# Study Guide: An Antibody Fv on the NADH:Ubiquinone Oxidoreductase 30 kDa Subunit Domain

The target is the NADH:ubiquinone oxidoreductase 30kDa subunit domain-containing protein from Pentapetalae, possibly one domain of it.

Target sequence: MQGRLPTWLVKHGLVHISLGFDYQAIETLQIKPEDWHSIAVILYVYGYNSLRSQCAYEVAPGGFLASVYHLMRIECGVDQPEEVRIKVFVPR

Starting antibody Fv, each chain numbered sequentially as shown: VH: QVQLVESGGGVVQPGRSLRLSCAASGFTFSSYLMHWVRQAPGKGLEWVAVMSRSGSYSDYVDSVKGRFTISRDNSKNTLYLQMNRLRAEDTAVYYCAREPSPKLSRRRPSDAETMDVWGQGTTVTVSS VL: DIQMTQSPSSLSASVGDRVTITCRASQGISKDLGWYQQKPGKAPKRLIYAASKLASGVPSRFSGSGSGTEFTLTISSVQPEDFVTYYCLQDYSFPYTFGGGTKVEIK

Predicted structure:
Amino acid sequence: MQGRLPTWLVKHGLVHISLGFDYQAIETLQIKPEDWHSIAVILYVYGYNSLRSQCAYEVAPGGFLASVYHLMRIECGVDQPEEVRIKVFVPR
Amino acid sequence: QVQLVESGGGVVQPGRSLRLSCAASGFTFSSYLMHWVRQAPGKGLEWVAVMSRSGSYSDYVDSVKGRFTISRDNSKNTLYLQMNRLRAEDTAVYYCAREPSPKLSRRRPSDAETMDVWGQGTTVTVSS
Amino acid sequence: DIQMTQSPSSLSASVGDRVTITCRASQGISKDLGWYQQKPGKAPKRLIYAASKLASGVPSRFSGSGSGTEFTLTISSVQPEDFVTYYCLQDYSFPYTFGGGTKVEIK
């Protein structure tokens, strides 16, 4: 795995699961709901400061909800912003 | 005092297996990322593998993927490297090393560090 | 994977000389670079992390600079114990990669 964000999560001791890349080469990382606050701080500190979208959906009837955050990292002087999706499952 | 001590090296034939251990003392083992780094005779350093603090994440240099398995037991303060299907090119001194985690603070997060403490190494020789 | 090109592979210097060693990354790695010293038969010792941060207990004659793709280690006045081998390491992303090393030899 070569992404800087997953490496940063590992360095901070934060558990994540890669759900792979979509057709636009954007990775989705699944996290534990209890780690959301810590991961949000890391995202902010490391420049993932532009929320492109947020959605939520029901995973299964009577089961968990999924909340998905699509974030962008825009670095000064860089032509290609980095993008990532953060997915968390929460009980209803 | 902070200390890492590797063991389990030896001379083995190609195709055989070895298991390396790295015993940690003098620090909170579960708070550190752990690494294996190797050095072939007369050559430079090569990073081999990483193990996350909890044991949930690992990664490897391509040349050992599928053959080597890194693991840790936080209750025993020990890091392991299981090396299967050994090849002559795996001949090296194997070091274990710890990496501090950066502190997470909304005001002043610390810089990420690199491996700060290394063991003295254990030698693996793969020859017929 | 990120390749680290370290130069020169060896150099000669006299005690008191200023020595500069360079590493170049195959892509931008911000400041995620460390420098290590290795004496023969010994484990590496960390000198610098985060490109420019001096590790605890390391003499102030060692300094690091650079960001992005170009990094340097400087020894302001080389001492007899400094005639050993040096490596850079990128920690931007896994797999971590070392440079090929630079052997500093006495002239």
């Amino acid at each position: 795995m070569q992404g800087r964000l997953p490496t940063w999560l590992v360095k901070h001791g934060l558990v994540h699961i890669s759900l792979g890349f979509d057709y636009q080469a954007i990775e989705t990382l699944q996290i534990k709901p209890e780690d959301w606050h810590s991961i949000a701080v890391i995202l902010y500190v490391y420049g993932y400061n532009s929320l492109r979208s947020q959605c939520a959906y029901e995973v299964a009837p009577g089961g968990f909800l999924a909340s998905v955050y699509h974030l962008m990292r825009i670095e000064c002087g860089v032509d290609q912003p980095e993008e990532v999706r953060i997915k968390v499952f929460v009980p209803r | 005092q902070v200390q890492l001590v590797e063991s389990g090296g030896g001379v083995v034939q190609p195709g055989r297996s070895l298991r390396l251990s790295c015993a940690a003392s003098g620090f909170t083992f579960s708070s550190y990322l752990m690494h294996w780094v190797r050095q072939a005779p007369g050559k430079g350093l090569e990073w081999v593998a990483v193990m996350s603090r909890s044991g949930s994440y690992s990664d490897y240099v391509d040349s050992v993927k599928g053959r080597f398995t890194i693991s840790r037991d936080n209750s025993k303060n020990t890091l392991y490297l299981q090396m299967n299907r050994l090849r002559a090119e795996d001949t090296a001194v194997y070091y274990c090393a710890r990496e501090p985690s950066p502190k997470l603070s909304r005001r002043r997060p610390s810089d990420a560090e690199t491996m700060d403490v290394w063991g003295q190494g254990t030698t693996v020789t793969v020859s017929s | 994977d990120i390749q680290m090109t370290q130069s020169p592979s060896s150099l000669s210097a006299s005690v008191g000389d200023r020595v500069t060693i360079t590493c170049r990354a195959s892509q931008g790695i911000s400041k995620d670079l460390g420098w290590y010293q290795q004496k023969p038969g010994k484990a590496p010792k960390r000198l610098i992390y985060a490109a420019s941060k001096l590790a605890s207990g390391v003499p102030s004659r060692f300094s690091g600079s650079g960001s992005g793709t170009e990094f340097t280690l400087t020894i302001s006045s080389v001492q007899p114990e400094d005639f050993v081998t040096y490596y850079c390491l990128q920690d931007y992303s896994f797999p971590y990669t070392f440079g090929g090393g630079t052997k500093v030899e006495i002239k």

Every structure and binding outcome here is computed, not measured in a laboratory.

## CDR-H2, CDR-H3 and CDR-L3 against the first helix

The starting Fv is the current lead. Take H:R53G + L:F94W. In CDR-H2, H:R53 hydrogen-bonds to the backbone of the target's H12 and packs against its G13. In CDR-L3, L:F94 packs on target T7 and V10, and its backbone hydrogen-bonds to T7. Real talk: is this pair bad news for binding?

Result: Yes, predicted binding suffers, and the start stays the lead. G53 has no lasting contact with the target. W94 still packs on T7 and V10 but loses the backbone hydrogen bond. Glycine has no side chain to replace arginine's contacts, a likely part of the cause, though the two mutations are not separated.

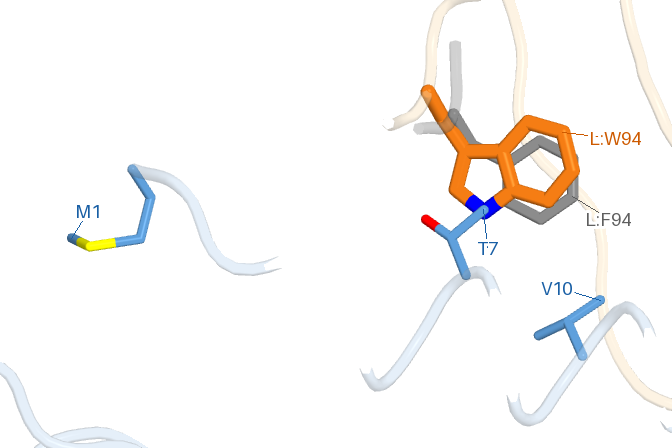
L:F94W with target residues M1, T7 and V10; the old side chain is gray, the new one orange and the target blue. Throughout, dashed lines are the polar contacts of just the one model drawn; some don't hold up in repeat predictions, and the text doesn't count them.

Next is H:S52T + H:P102V. H:S52, in CDR-H2, only grazes target V10, while H:P102, in CDR-H3, packs on K11 and H12. Does this pair weaken binding?

Result: Yes, it is predicted to, so neither mutation is kept. T52 still only grazes V10, and V102 keeps H12 but not K11. Nearby, H:R53 loses its contacts with H12 and G13, and L:D91 swaps a backbone hydrogen bond to K11 for packing. The contacts do not say which mutation is responsible.

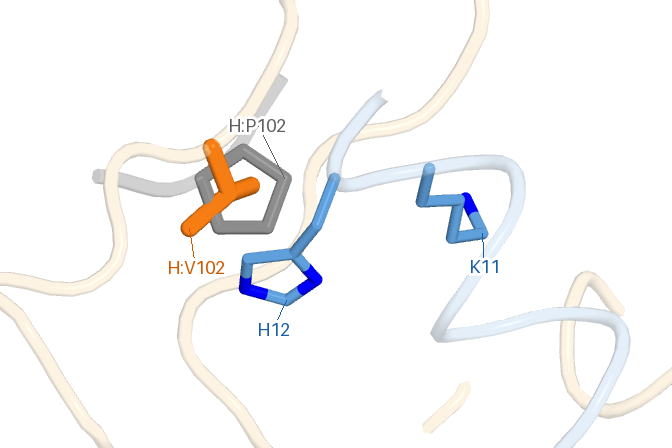
H:P102V with target residues K11 and H12.

Now H:L104G + L:Y96L. H:L104, in CDR-H3, packs on target H12, S38, V41 and I42, bridging two helices. L:Y96, in CDR-L3, hydrogen-bonds to K11. Would this pair likely compromise the binder's hold on the target?

Result: Yes, the modelled hold is likely compromised, and the lead is unchanged. Neither new residue keeps a lasting target contact, and the whole pose shifts. H:R107, H:R108 and H:P109 pick up contacts with H12, V45 and W8, evidently without making up the loss. Glycine removes a greasy side chain and leucine cannot hydrogen-bond as tyrosine does; either could matter.

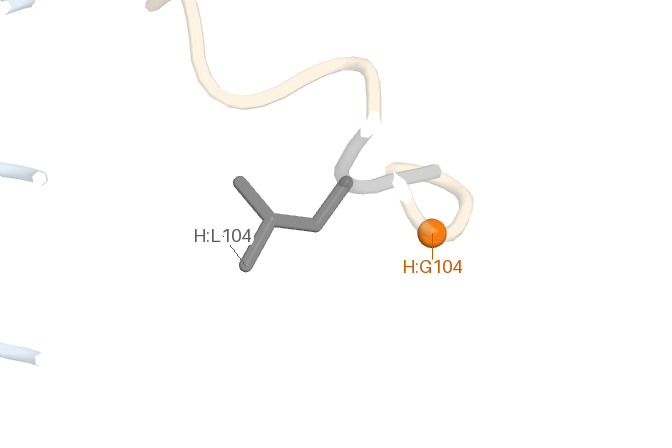
H:L104G, with the old binder laid onto the new pose; no target residue is close enough to be drawn.

## The charged positions near K11 and R4

H:E99, in CDR-H3, forms a salt bridge with target K11. Glutamine is close in size but uncharged. Tell me whether the H:E99Q variant gains or loses affinity for the target.

Result: Neither; predicted affinity is about the same, and the lead stands. Q99 only grazes K11, and L:Y96 loses its hydrogen bond to the same lysine. Other contacts probably cover for this one salt bridge, so losing the charge here looks tolerable.

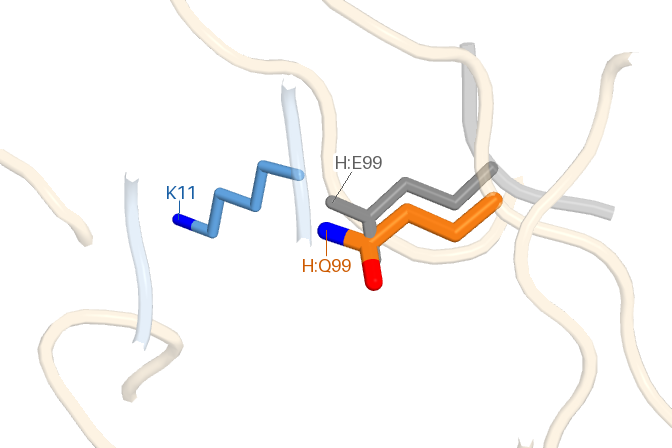
H:E99Q with target residue K11.

The next variant is H:E99F + L:Y92H, again starting from the H:E99 salt bridge with K11. L:Y92, in CDR-L3, packs on target R4. How is the thermodynamic favourability of binding affected?

Result: It is predicted to go down, and the lead is kept. F99 packs on K11 and H92 still packs on R4, but the hydrogen bonds from H:R53 to H12 and from L:Y96 to K11 disappear. Glutamine also lacks the charge yet costs nothing clear, so phenylalanine's bulk is a plausible culprit. L:Y92H may contribute too.

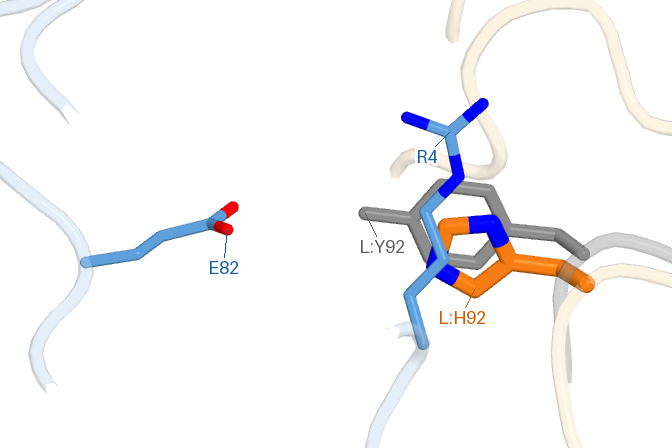
L:Y92H with target residues R4 and E82.

Consider H:R106S + L:S30N. H:R106, in CDR-H3, only grazes target V41. L:S30, in CDR-L1, hydrogen-bonds to R4. Is this variant going to bind the target worse?

Result: No, about equally well by prediction, so the start remains the lead. S106 makes a slight touch on V45, and N30 lightly touches R4 and R73 in place of the hydrogen bond. Serine and asparagine are both small and polar, which may be why the swap in CDR-L1 is tolerated.

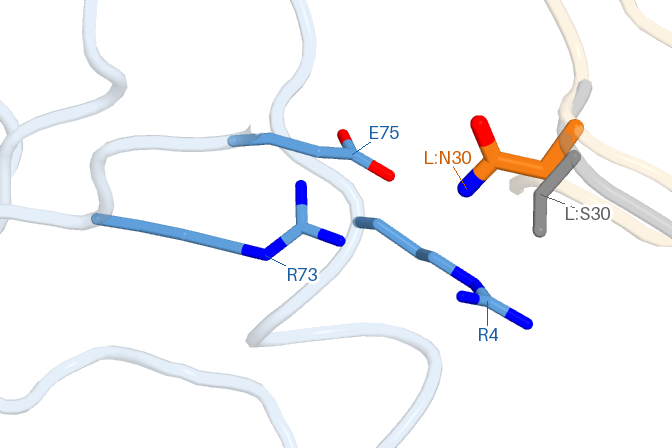
L:S30N with target residues R4, R73 and E75.

Back to H:E99 and its salt bridge with target K11, this time with the largest side chain of all: H:E99W, alone. Is this mutation bad news?

Result: Yes, and on a large scale: binding is predicted to be far worse, and the lead stays put. The model cannot place W99 reliably, so there are no new contacts to interpret. Tryptophan is much bulkier than glutamate and carries no charge; since glutamine is tolerated, bulk is the likelier problem.

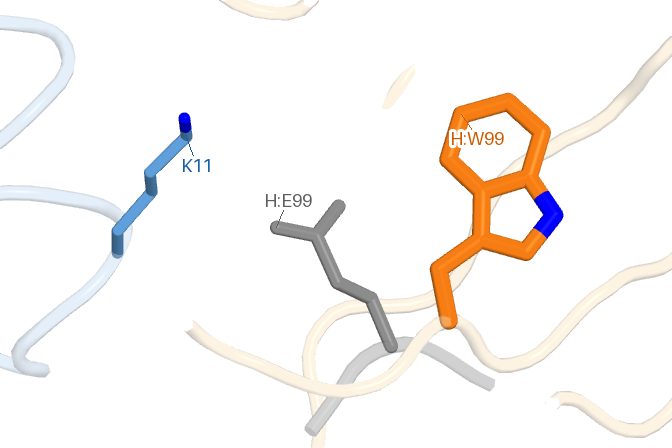
H:E99W with target residue K11.

## Small changes in CDR-H3 and CDR-H2

H:P102 packs on target K11 and H12. The H:P102A variant trims it to a methyl group. Does that weaken binding?

Result: No, predicted binding looks much the same, and the lead does not change. A102 still packs on H12 and forms a backbone-to-backbone hydrogen bond with K11. Around it contacts are traded: H:P109 reaches W8, H:E113 and L:Y92 gain hydrogen bonds to K11 and Y46, while H:R53 and L:D91 lose theirs. The gains and losses may roughly cancel.

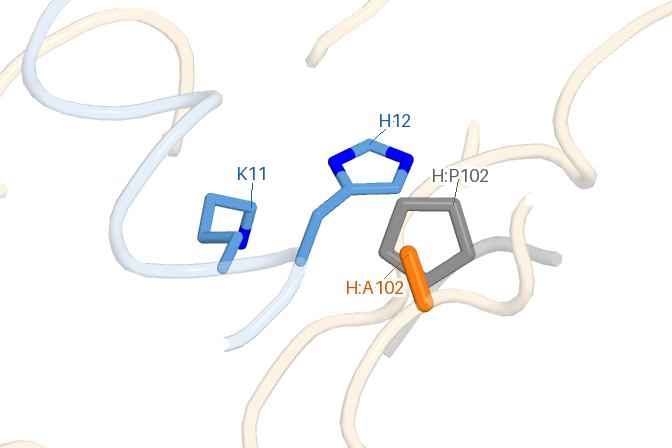
H:P102A with target residues K11 and H12.

Earlier, H:S52T came with a partner. Now it stands alone, replacing a serine that just brushes target V10. Would H:S52T likely compromise the hold of the binder on the target?

Result: Yes, the predicted hold is compromised, so serine stays in the lead. T52 touches V10 as lightly as before, but H:L33 stops packing on V10 and H:R53 on G13. The extra methyl group may disturb these neighbours. It also means the earlier pair's loss cannot be pinned on H:P102V.

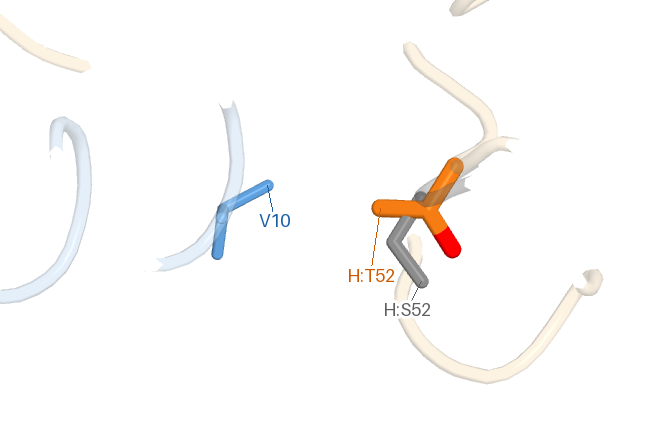
H:S52T with target residue V10.

The same serine becomes glutamine in H:S52Q + L:D32E. H:S52 barely meets V10, while L:D32, in CDR-L1, holds a salt bridge with target R4. Tell me whether this variant gains or loses affinity.

Result: Neither; computed affinity is about level, and neither mutation is carried forward. Q52 hydrogen-bonds to the backbone of V10 and L14 and packs on V10 and G13, and E32 keeps the salt bridge with R4. However, L:D91 and L:F94 lose backbone hydrogen bonds to K11 and T7, which may offset the new contacts.

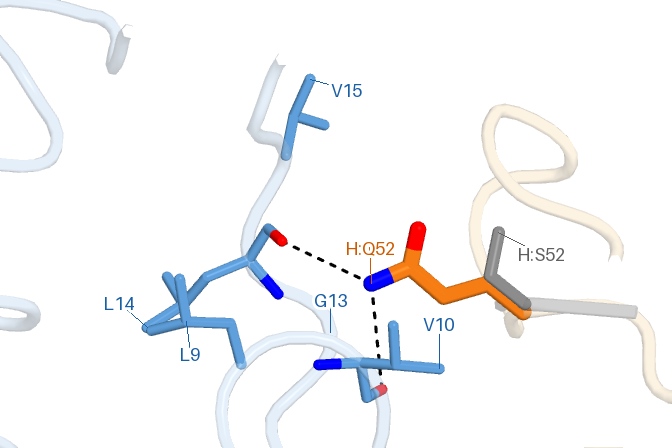
H:S52Q with target residues L9, V10, G13, L14 and V15.

## The long CDR-H3 loop and its neighbours

H:R106 lightly touches target V41. H:R106T replaces a long, positively charged side chain with a short, neutral one. How does this affect the thermodynamic favourability of binding?

Result: It is predicted to be essentially unaffected, and the lead remains. T106 packs on V41 and H:P109 adds contact with Y46, but H:L104 no longer packs on H12 and L:Y96 loses its hydrogen bond to K11. The arginine's charge seems to have been doing little here.

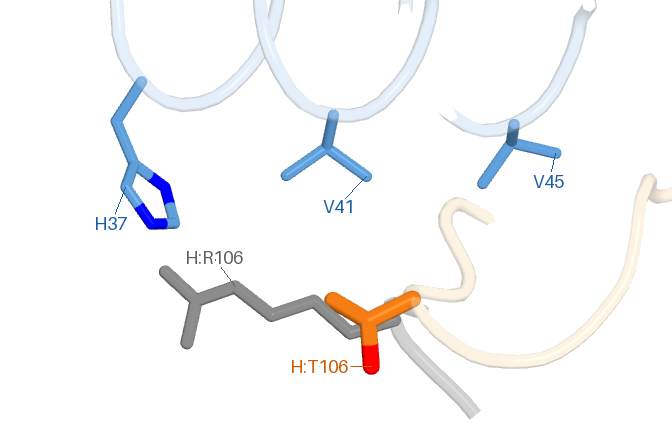
H:R106T with target residues H37, V41 and V45.

Two new acids arrive together in H:S52D + H:S110D. H:S52 only skims target V10, and H:S110, in CDR-H3, has no lasting target contact. Is the variant going to bind the target worse?

Result: No, about the same by prediction, and the lead is untouched. D52 still just skims V10, D110 makes faint contact with W8 and Y46, and H:R53 stops packing on G13. Neither acid finds a firm partner, which probably explains the flat outcome.

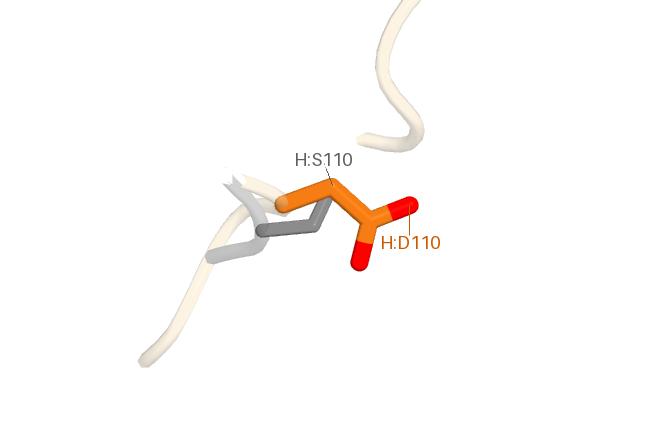
H:S110D; no target residue is close enough to be drawn.

Now H:P109I + L:S30Y. H:P109, in CDR-H3, packs on target V45, and L:S30 hydrogen-bonds to R4. Does making both side chains larger spell bad news?

Result: No, it is neutral news: predicted binding is about the same, and the lead stays. I109 packs on I42, V45 and Y46; Y30 packs on R4 and hydrogen-bonds to R73. H:L104 gives up its contact with I42. Isoleucine is nonpolar, as proline is, so it suits the same greasy patch without a clear gain.

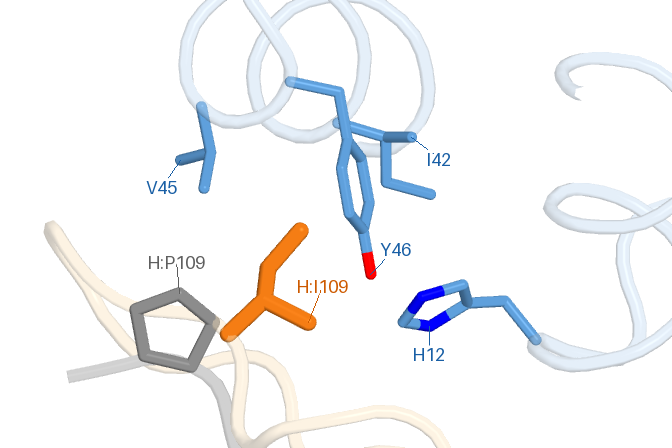
H:P109I with target residues H12, I42, V45 and Y46.

H:R53 hydrogen-bonds to the backbone of target H12 and packs on G13. In H:R53Q, the side chain gets shorter and loses its charge but stays polar. Does that weaken binding?

Result: No, binding is predicted to hold about steady, and the lead keeps its arginine. Q53 hydrogen-bonds to the backbone of K11 instead. A polar side chain that can still hydrogen-bond appears to be enough here, with no need for positive charge.

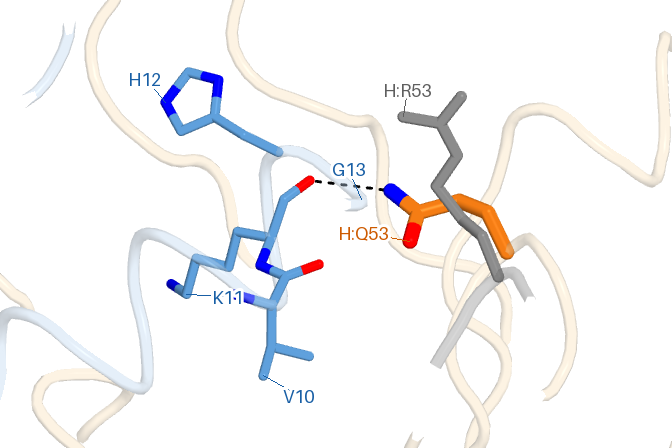
H:R53Q with target residues V10, K11, H12 and G13.

H:L33Y + L:F94A changes two nonpolar contacts. H:L33, in CDR-H1, packs on target V10 and K11; L:F94 packs on T7 and V10 and makes a backbone hydrogen bond to T7. Would this pair likely compromise the binder's hold?

Result: Yes, severely: binding is predicted to be far worse, and the lead stands. The model places neither new residue reliably. Alanine gives up most of phenylalanine's nonpolar surface, a likely contributor, but tyrosine at position 33 could be just as damaging.

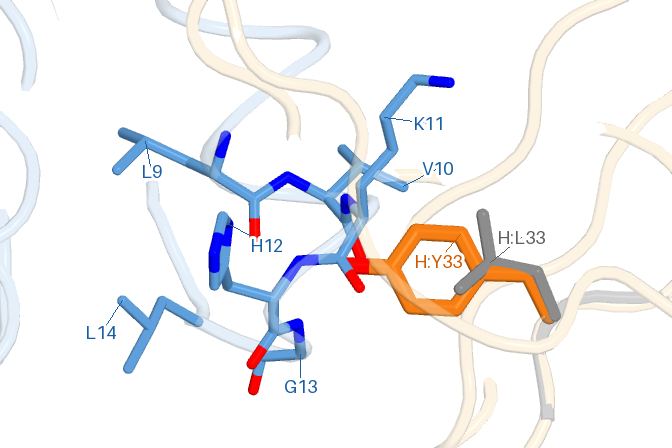
H:L33Y, laid onto the earlier design's pose, with target residues L9, V10, K11, H12, G13 and L14.

## CDR-H2 and CDR-H3 across V10, G13 and Y46

In H:Y57G + H:R106E, a CDR-H2 tyrosine that packs on target V10 becomes glycine, and the arginine that grazes V41 becomes an acid. Tell me whether this variant gains or loses affinity.

Result: It gains affinity, by prediction, and becomes the current lead; both mutations are carried forward. The pose shifts. G57 just brushes V10 and G13, and E106 has no lasting contact. Elsewhere, H:S56 hydrogen-bonds to the backbone of G13, H:D59 packs on V10, and the backbone of L:D1 hydrogen-bonds to Q2, while H:L33 loses V10 and H:R53 loses H12 and G13. Removing the tyrosine's bulk may allow the shift, but neither mutation can be credited alone.

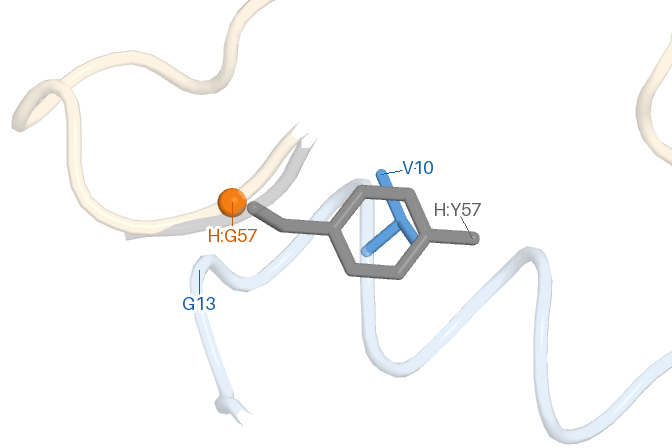
H:Y57G, with the old binder laid onto the new pose, and target residues V10 and G13.

In this new lead, H:P109 packs on target Y46. H:P109D puts a charged side chain there. How is the thermodynamic favourability of binding affected?

Result: It is predicted to go down, so the lead keeps proline. D109 has no lasting target contact. H:L33, H:R53 and H:S101 gain contacts with V10, H12 and K11, but those of H:S56 and H:D59 with G13 and V10 are lost. A charged aspartate is probably a poor substitute for a nonpolar residue beside an aromatic ring.

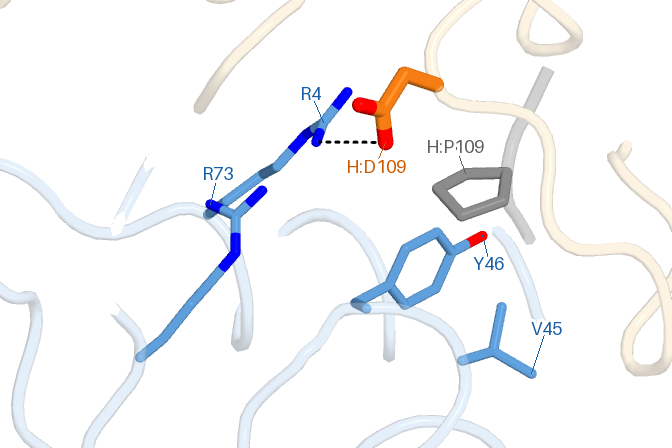
H:P109D with target residues R4, V45, Y46 and R73.

H:P102 still packs on target K11 and H12. H:P102E brings in a longer, negatively charged side chain, on top of H:Y57G + H:R106E. Is this variant going to bind the target worse?

Result: No, better by prediction, and the mutation joins the lead. E102 turns to Y46, packing on it and hydrogen-bonding to it. Valine and alanine have no side-chain group able to form such a bond, so glutamate's polar end is a reasonable explanation.

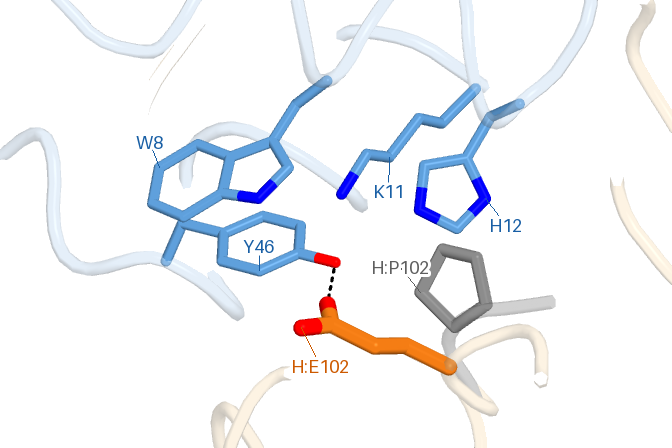
H:P102E with target residues W8, K11, H12 and Y46.

The best design overall is therefore the starting Fv with H:Y57G + H:R106E + H:P102E. It is predicted to bind far better than the start, and its interface is modelled with moderate confidence.

Final antibody Fv: VH: QVQLVESGGGVVQPGRSLRLSCAASGFTFSSYLMHWVRQAPGKGLEWVAVMSRSGSGSDYVDSVKGRFTISRDNSKNTLYLQMNRLRAEDTAVYYCAREPSEKLSERRPSDAETMDVWGQGTTVTVSS VL: DIQMTQSPSSLSASVGDRVTITCRASQGISKDLGWYQQKPGKAPKRLIYAASKLASGVPSRFSGSGSGTEFTLTISSVQPEDFVTYYCLQDYSFPYTFGGGTKVEIK

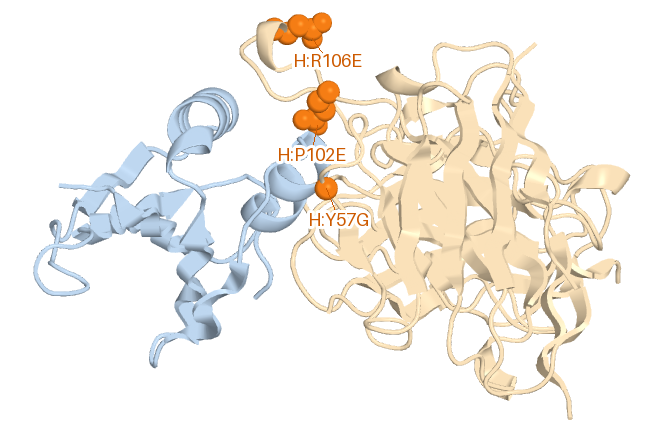
The whole final complex, target pale blue and binder pale orange, with the side chains that differ from the start as orange spheres.

## What this target wants from a binder

Around target K11 and R4, the predictions favor acidic or polar partners. L:D32 pairs with R4, and glutamate does so too. H:E99 pairs with K11; glutamine is tolerated, but bulky aromatics are best avoided.

Along V10, I42, V45 and Y46, they favor nonpolar contact. L:F94 and H:L104 supply it, and every variant that changes either scores as worse, though always alongside another mutation. At H:P109, proline or isoleucine is acceptable and aspartate is not.

Beside Y46, glutamate at H:102 is favored over proline, while alanine merely matches proline. In CDR-H2, H:S52T is best avoided, and H:R53 can become glutamine. Glycine at H:57 and glutamate at H:106 are favored as a pair; serine or threonine at 106 brings no clear gain.

The broader lesson is to match charge with charge and greasy with greasy, and to be wary of added bulk in tight places. New contacts alone do not guarantee a better prediction, because others may be lost in exchange.